Side-chain swaps in a minibinder against a Brachybacterium carbohydrate-binding protein

The starting design is a helical minibinder of 92 residues that rests its third and fourth helices against loops of a carbohydrate-binding protein from Brachybacterium. All structures and binding effects described here are model predictions, and experiments might show otherwise.

Target sequence: MPSFDDMTTDDLRAACEEMRTEIDRRDAEAEARASVVAAVEGYAALRGVSVLEAWRALAPEGVQVPDDPEPAPVPDAPAYVRPTGAHDSYKVGDRVTFQGRVYEAAINAIVWSPLAYPQAWKEVR

Starting binder sequence: SLSEEFFNKLIRLARRYRRAGKVDLREFIRALRRHFKEYAKKGEEKDVKFVGALLNQLIDRVRAEYKVEKDPKRFLSKVIGMIKELREYVRN

Predicted complex (target, then binder):
């Protein structure tokens, strides 16, 4: 960044506007990414499939969804399904499969996924 | 419902902080807990237990987000989204 002593007030205003524009672009991109992730998670919950399966099902024709590394075999656990209320929220000790990995609930009443709220889950491996 | 009203109040609170463009994390969390305390006086025991658990999860995520999102308006927009997600669990 050039020295402020070398810039006119107009130069400073132009630089600020350029930085603001780039920040806005980055923010818009981040918001769009978050919206897509949330929508795919909601789709997975409605279909009763894993988030990975949802991404694969929703990917446009010809687009490859990268695979997560295949984990070592663990005991089967049902796919994470977004809860609808208190009765189907997760409890301490509940296990779910999420993105090819098995997680165990560390707290009661969890409503968020291992991606959205990783602190509530402990990976089993 | 009283549970839905609680989350609506949290959304309004977060919007007020967003309009102000600045947020002290400790003050914000204290305000969240103050609203829950008032809700808990009127709510049924079962609902209060579940909503309290949802609030604790919200606070954990809010603390984590505060560490990485330094712009107060973007931070509070994300928090509003989290509160809206939690509200859905008490509408049905």
């Amino acid at each position: 960044m050039p020295s402020f002593d070398d810039m006119t007030t107009d130069d400073l205003r132009a630089a600020c506007e350029e930085m603001r524009t780039e920040i806005d672009r980055r923010d818009a991109e981040a918001e769009a990414r978050a919206s897509v992730v949330a929508a795919v998670e909601g789709y997975a919950a409605l279909r009763g499939v894993s988030v990975l399966e949802a991404w694969r099902a929703l990917a446009p024709e010809g687009v490859q969804v990268p695979d997560d590394p295949e984990p070592a075999p663990v005991p089967d656990a049902p796919a994470y399904v977004r809860p609808t209320g208190a009765h189907d929220s997760y409890k301490v000790g509940d296990r779910v499969t999420f993105q090819g990995r098995v997680y165990e609930a560390a707290i009661n009443a969890i409503v968020w996924s291992p991606l959205a709220y990783p602190q509530a889950w402990k990976e089993v491996r | 419902s009283l549970s839905e009203e609680f989350f609506n109040k949290l959304i309004r609170l977060a919007r007020r902080y967003r309009r102000a463009g600045k947020v002290d994390l400790r003050e914000f969390i204290r305000a969240l807990r103050r609203h829950f305390k008032e809700y808990a006086k009127k709510g049924e025991e079962k609902d209060v237990k579940f909503v309290g658990a949802l609030l604790n999860q919200l606070i954990d995520r809010v603390r984590a987000e505060y560490k990485v999102e330094k712009d107060p308006k973007r931070f509070l927009s994300k928090v509003i989204g989290m509160i809206k997600e939690l509200r859905e669990y008490v509408r049905n």

From helix 3, the binder's Phe50 lies against target Gly85, Ala86, Ala109 and Val111, and its Leu54 also meets Val111. Further along, Gln57, Asp60 and Arg61 form hydrogen bonds to the loop bearing target Trp112 and Tyr117. From helix 4, Met82, Glu85 and Leu86 gather around that tryptophan, while Tyr89 reaches target Arg82, Pro83, Thr84 and Val111. Swaps always refer to binder residues. Each mutant is built on, and compared with, the best design so far, called the parent.

The first mutant is p.Gln57Val/p.Tyr89Trp. Gln57 hydrogen-bonds to the backbone of target Ala109 and Val111 and touches Ile107, Trp112 and Tyr117, while Tyr89 bonds to the same valine's backbone. The pair is predicted to be strongly deleterious, and no reliable pose emerges. Valine cannot replace the amide's hydrogen bonds and tryptophan is bulkier than tyrosine, so either swap could be responsible.

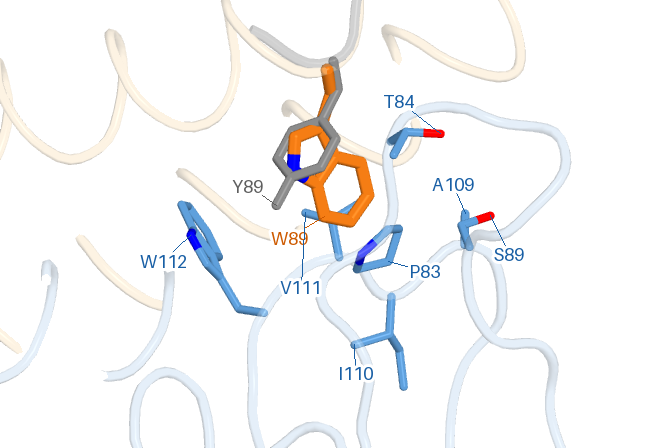
The p.Tyr89Trp swap overlaid on the parent's pose near target Pro83, Thr84 and Val111, with the old side chain gray, the new one orange and target residues blue. The close-ups each come from a single predicted structure, whose polar contacts are dashed; only those that persist from model to model count as bonds in the text.

In p.Met82Tyr/p.Leu86Met, both original residues lie against target Trp112. This mutant underperforms badly in silico and cannot be placed with confidence. A rigid ring and a longer, flexible chain may together spoil the hydrophobic surface that receives the indole.

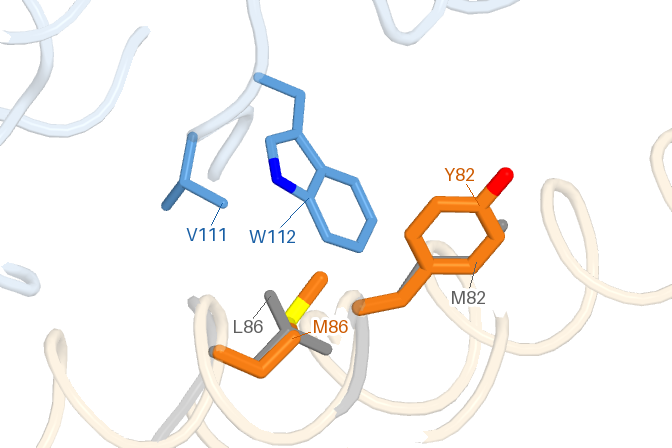
The p.Met82Tyr/p.Leu86Met swaps superimposed on the parent's pose by target Val111 and Trp112.

The mutant p.Met82Gln/p.Leu86Met alters the same neighbors of target Trp112. By the model it is far less likely to bind, again without a dependable pose. Glutamine is close to methionine in size but polar, which may suit the ring's face poorly. Since both mutants share p.Leu86Met, however, that swap alone could account for both results.

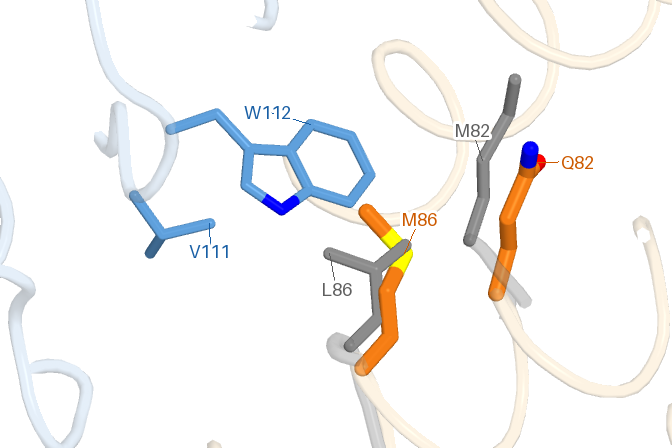
The p.Met82Gln/p.Leu86Met swaps beside target Val111 and Trp112.

Next, p.Asp60Asn/p.Glu85His replaces acidic residues: Asp60 touches and hydrogen-bonds to target Tyr117, and Glu85 hydrogen-bonds to Trp112. The predicted effect is severely deleterious, leaving the binding mode unresolved. Carboxylates are good acceptors for a tyrosine hydroxyl or an indole NH, and the replacements may serve less well, though their separate effects are unknown.

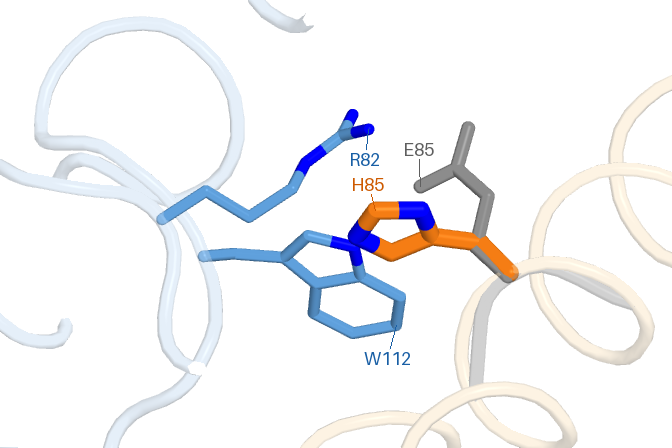
The p.Glu85His swap laid onto the parent's pose, with target Arg82 and Trp112.

The single swap p.Leu58Lys changes a helix 3 residue that only grazes target Trp112. It falls far short of the parent in silico, with no trustworthy pose. So faint a contact hardly explains the loss. The leucine may instead support the binder's own packing, where a charge would be costly.

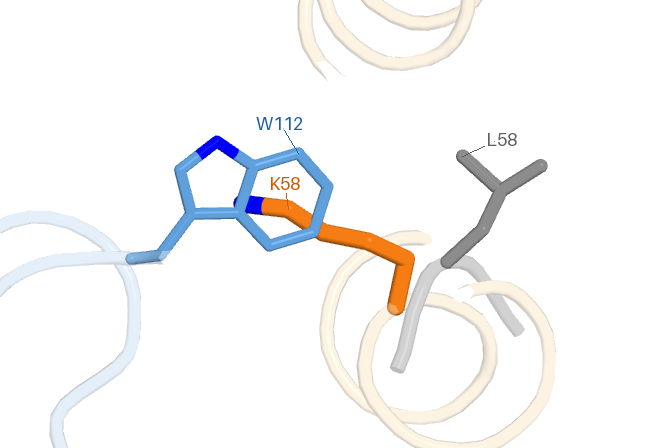
The p.Leu58Lys swap overlaid on the parent's pose near target Trp112.

In p.Arg61Trp, the outgoing arginine lies along target Trp112, Ala116 and Tyr117 and hydrogen-bonds to the Ala116 backbone. The model finds the mutant much less likely to bind and settles on no convincing arrangement. A slender, flexible side chain can probably reach the backbone between these aromatic residues in a way that a broad indole cannot.

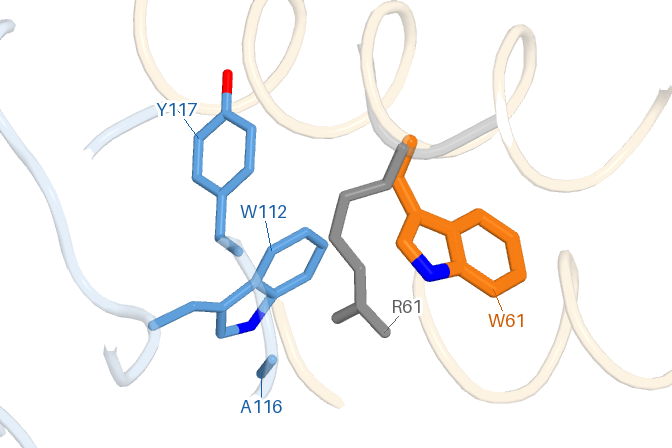
The p.Arg61Trp swap with target Trp112, Ala116 and Tyr117.

The mutant p.Gln57Leu/p.Leu86Ile replaces the glutamine that bonds to the target backbone and a leucine against target Trp112. It is predicted to be highly deleterious, and its pose is uncertain. Leucine keeps roughly the bulk of glutamine but cannot satisfy the backbone's polar groups. Isoleucine, branching closer to the helix, may also fit the tryptophan differently.

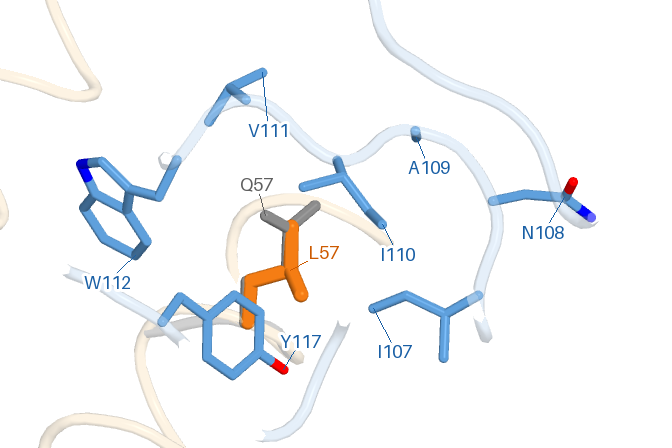
The p.Gln57Leu swap superimposed on the parent's pose among target Ile107, Ala109, Val111, Trp112 and Tyr117.

With p.Ala53Gln, the change falls on a helix 3 alanine that scarcely reaches target Ala109. The mutant outperforms the starting design in silico and becomes the parent. Gln53 now rests against Ala109, which suggests that the longer side chain fills spare room at the edge of the interface. No hydrogen bond from its amide to the target is seen.

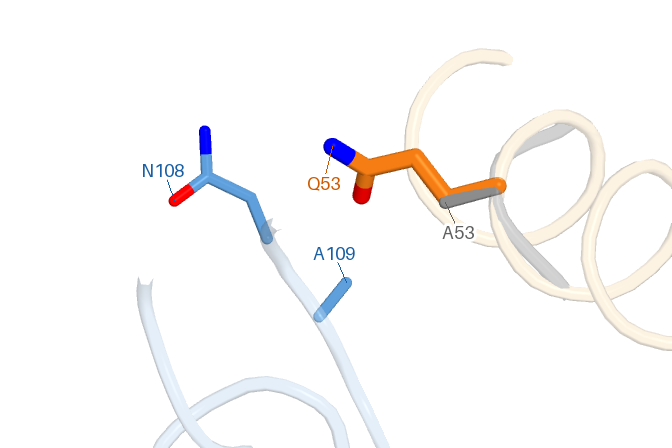
The p.Ala53Gln swap beside target Asn108 and Ala109.

On this new parent, p.Leu58Met/p.Leu86Val changes one leucine that brushes target Trp112 and another that sits against it. Binding becomes far less likely by the model, which offers no firm pose. Both replacements are hydrophobic, so shape may matter here as well as polarity. Valine could leave a gap beside the indole, although methionine's share in the loss is unknown.

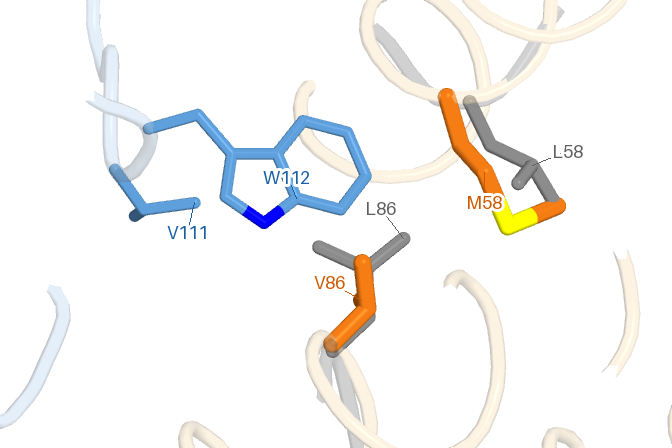
The p.Leu58Met/p.Leu86Val swaps laid onto the parent's pose by target Val111 and Trp112.

The mutant p.Gln57Leu/p.Tyr89Leu removes the backbone-bonding glutamine along with Tyr89, which in this parent hydrogen-bonds to target Arg82 and the Val111 backbone and touches Pro83, Thr84 and Val111. It underperforms by a wide margin in silico and lacks a credible pose. Suspicion falls on p.Gln57Leu, which is shared with an earlier mutant that fared as poorly, so this result says little about leucine at position 89.

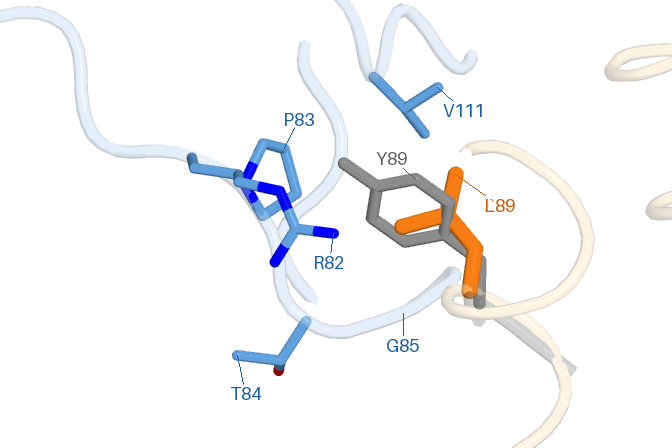
The p.Tyr89Leu swap overlaid on the parent's pose near target Arg82, Pro83, Thr84 and Val111.

In p.Arg74Lys/p.Val90Ala, neither of the original helix 4 residues has a lasting contact with the target. The pair is predicted to be beneficial and is carried forward with Gln53. The new residues make no steady contact either, but binder Tyr89 exchanges its hydrogen bonds to target Arg82 and the Val111 backbone for one to the Pro83 backbone, and now touches Gly85. A smaller neighbor at position 90 might let the helix settle differently, but the contacts do not establish the cause or say which swap matters.

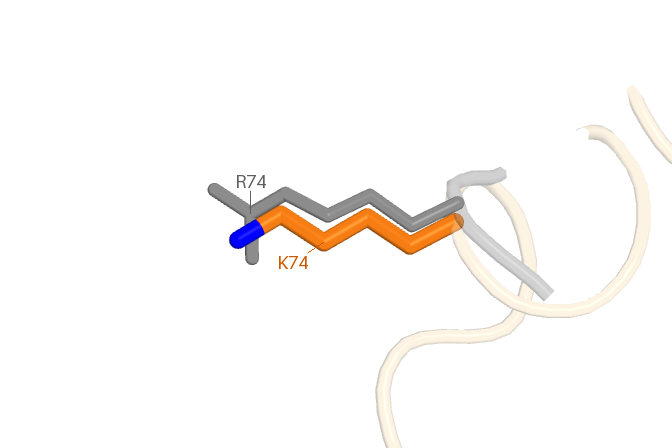
The p.Arg74Lys swap, with no target residue near enough to be drawn.

The mutant p.Gln57Tyr/p.Arg61Lys changes the residues that bond to the target backbone, Gln57 at Ala109 and Val111 and Arg61 at Ala116. Both also touch target Trp112 and Tyr117. The prediction is strongly deleterious, with no well-defined complex. Tyrosine may be too large for the glutamine's place, and lysine keeps the charge of arginine without its reach or its flat guanidinium group.

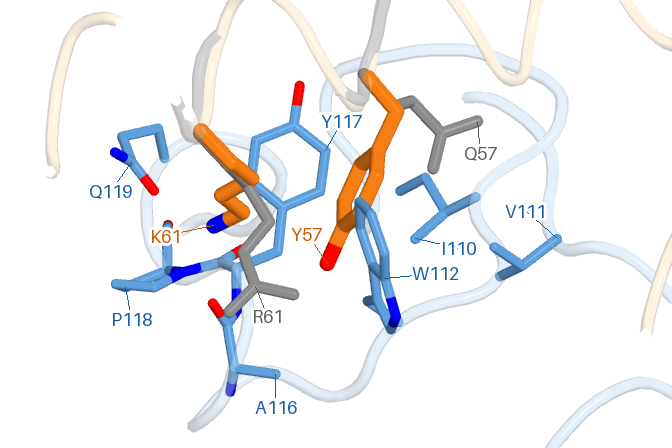
The p.Gln57Tyr/p.Arg61Lys swaps superimposed on the parent's pose near target Val111, Trp112, Ala116 and Tyr117.

In p.Glu85Ser/p.Tyr89Phe, the glutamate hydrogen-bonds to target Trp112, while the tyrosine bonds to the Pro83 backbone and touches Pro83, Thr84, Gly85 and Val111. This mutant underperforms the parent in silico, though less drastically. Ser85 still bonds to Trp112 and also rests against it. Phe89 stays on Pro83, Thr84 and Val111 but loses the hydrogen bond and the Gly85 contact. The cost could come from keeping a ring without its hydroxyl, or from serine being a weaker partner for the indole.

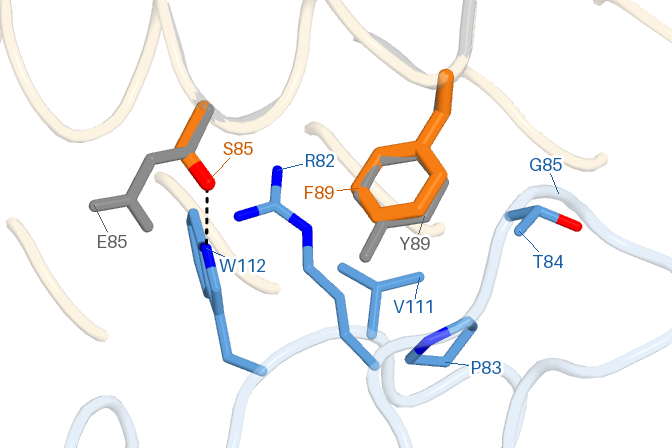
The p.Glu85Ser/p.Tyr89Phe swaps, with the parent laid onto the mutant's pose, near target Pro83, Thr84, Val111 and Trp112.

The mutant p.Leu54Phe/p.Glu85Ser alters the leucine against target Val111 and the glutamate bonded to Trp112. It is much less likely to bind, according to the model, and no pose is secure. Because serine was compatible with a defined pose in the preceding mutant, crowding of Val111 by phenylalanine is a plausible source of the further loss.

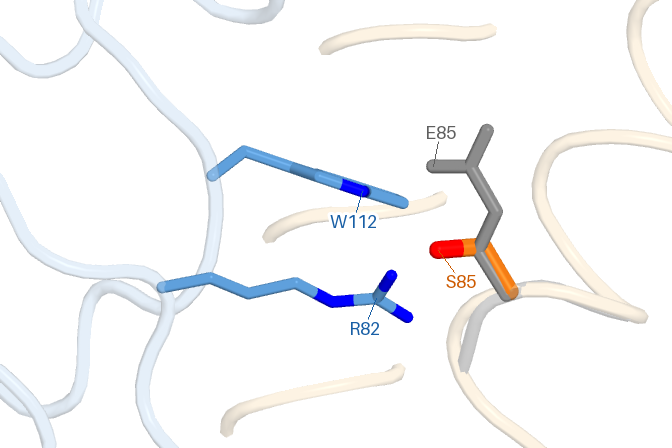
The p.Glu85Ser swap laid onto the parent's pose, with target Arg82 and Trp112.

The swap p.Arg61Gln returns to the arginine that spans target Trp112, Ala116 and Tyr117 and bonds to the Ala116 backbone. It is predicted to be markedly deleterious. Gln61 keeps that hydrogen bond and both aromatic contacts but no longer lies against Ala116. Elsewhere, binder Gln57 gains contact with target Ile107 and loses its bond to the Val111 backbone, and binder Tyr89 switches its bond from target Pro83 to Arg82. Together with the other swaps at position 61, this suggests that arginine's length and shape help seat the whole loop.

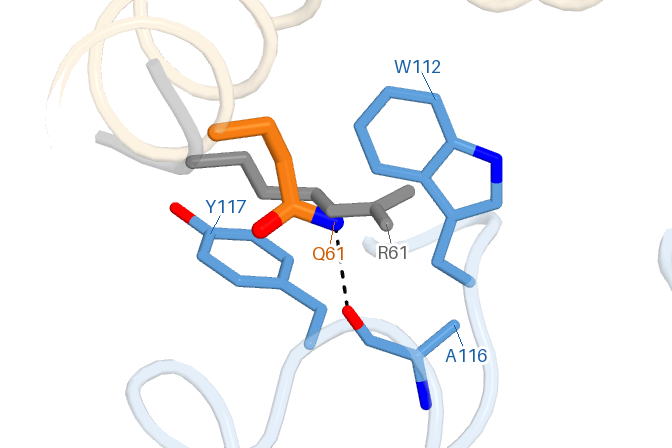
The p.Arg61Gln swap beside target Trp112, Ala116 and Tyr117.

The mutant p.Leu32Met/p.Tyr89Leu pairs a helix 2 leucine that has no persistent target contact with the tyrosine that bonds to the target Pro83 backbone and covers Pro83 to Gly85 and Val111. It outperforms the parent in silico, and both swaps are kept. Met32 likewise makes no steady contact, and Leu89 touches only Thr84 and Val111, so added contacts do not explain the gain. Leucine may fit these side chains more easily than a ring, or methionine may improve the binder's internal packing. Tyrosine's hydrogen bond is evidently dispensable here, which supports the inference that p.Gln57Leu drove the earlier loss with Leu89.

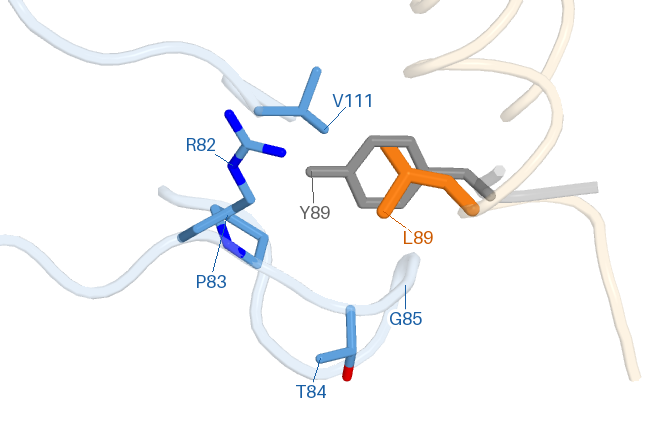
The p.Tyr89Leu swap near target Arg82, Pro83, Thr84, Gly85 and Val111.

This mutant is the best design overall, differing from the start by p.Leu32Met/p.Ala53Gln/p.Arg74Lys/p.Tyr89Leu/p.Val90Ala. It is predicted to be far more likely to bind than the starting design, and its interface is modelled with confidence.

Final binder sequence: SLSEEFFNKLIRLARRYRRAGKVDLREFIRAMRRHFKEYAKKGEEKDVKFVGQLLNQLIDRVRAEYKVEKDPKKFLSKVIGMIKELRELARN

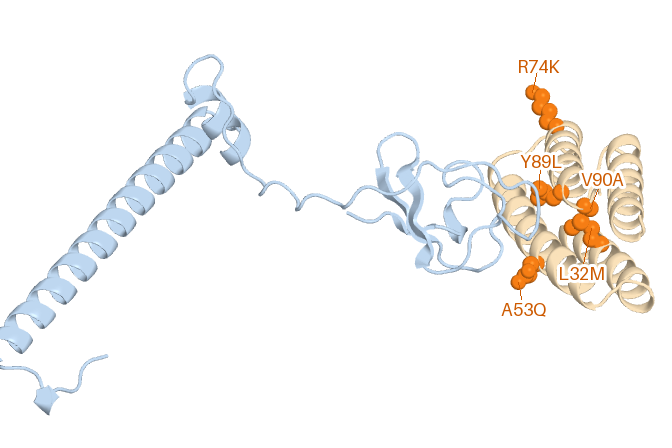
The whole final complex, with the target pale blue, the binder pale orange and side chains that differ from the start as orange spheres.

For this target, the predictions favor a binder that surrounds the target's Val111 and Trp112 with closely fitted hydrophobic side chains and offers polar partners to the nearby backbone. On the binder, Phe50, Leu54 and Leu89 cover the valine, and Met82 and Leu86 meet the tryptophan, with Leu58 best left unchanged nearby. The favored polar residues are an amide at position 57 for the backbone of target Ala109 and Val111, arginine at 61 for Ala116, and carboxylates at 60 and 85 for Tyr117 and Trp112. Of these, only the arginine is tested by single swaps. The edges allow more freedom, with glutamine preferred to alanine at 53 and no need for an aromatic ring at 89. The predictions argue against hydrophobic or aromatic replacements for Gln57, shortening Arg61 or making it aromatic, placing lysine at 58, and reshaping the residues around target Trp112, even conservatively.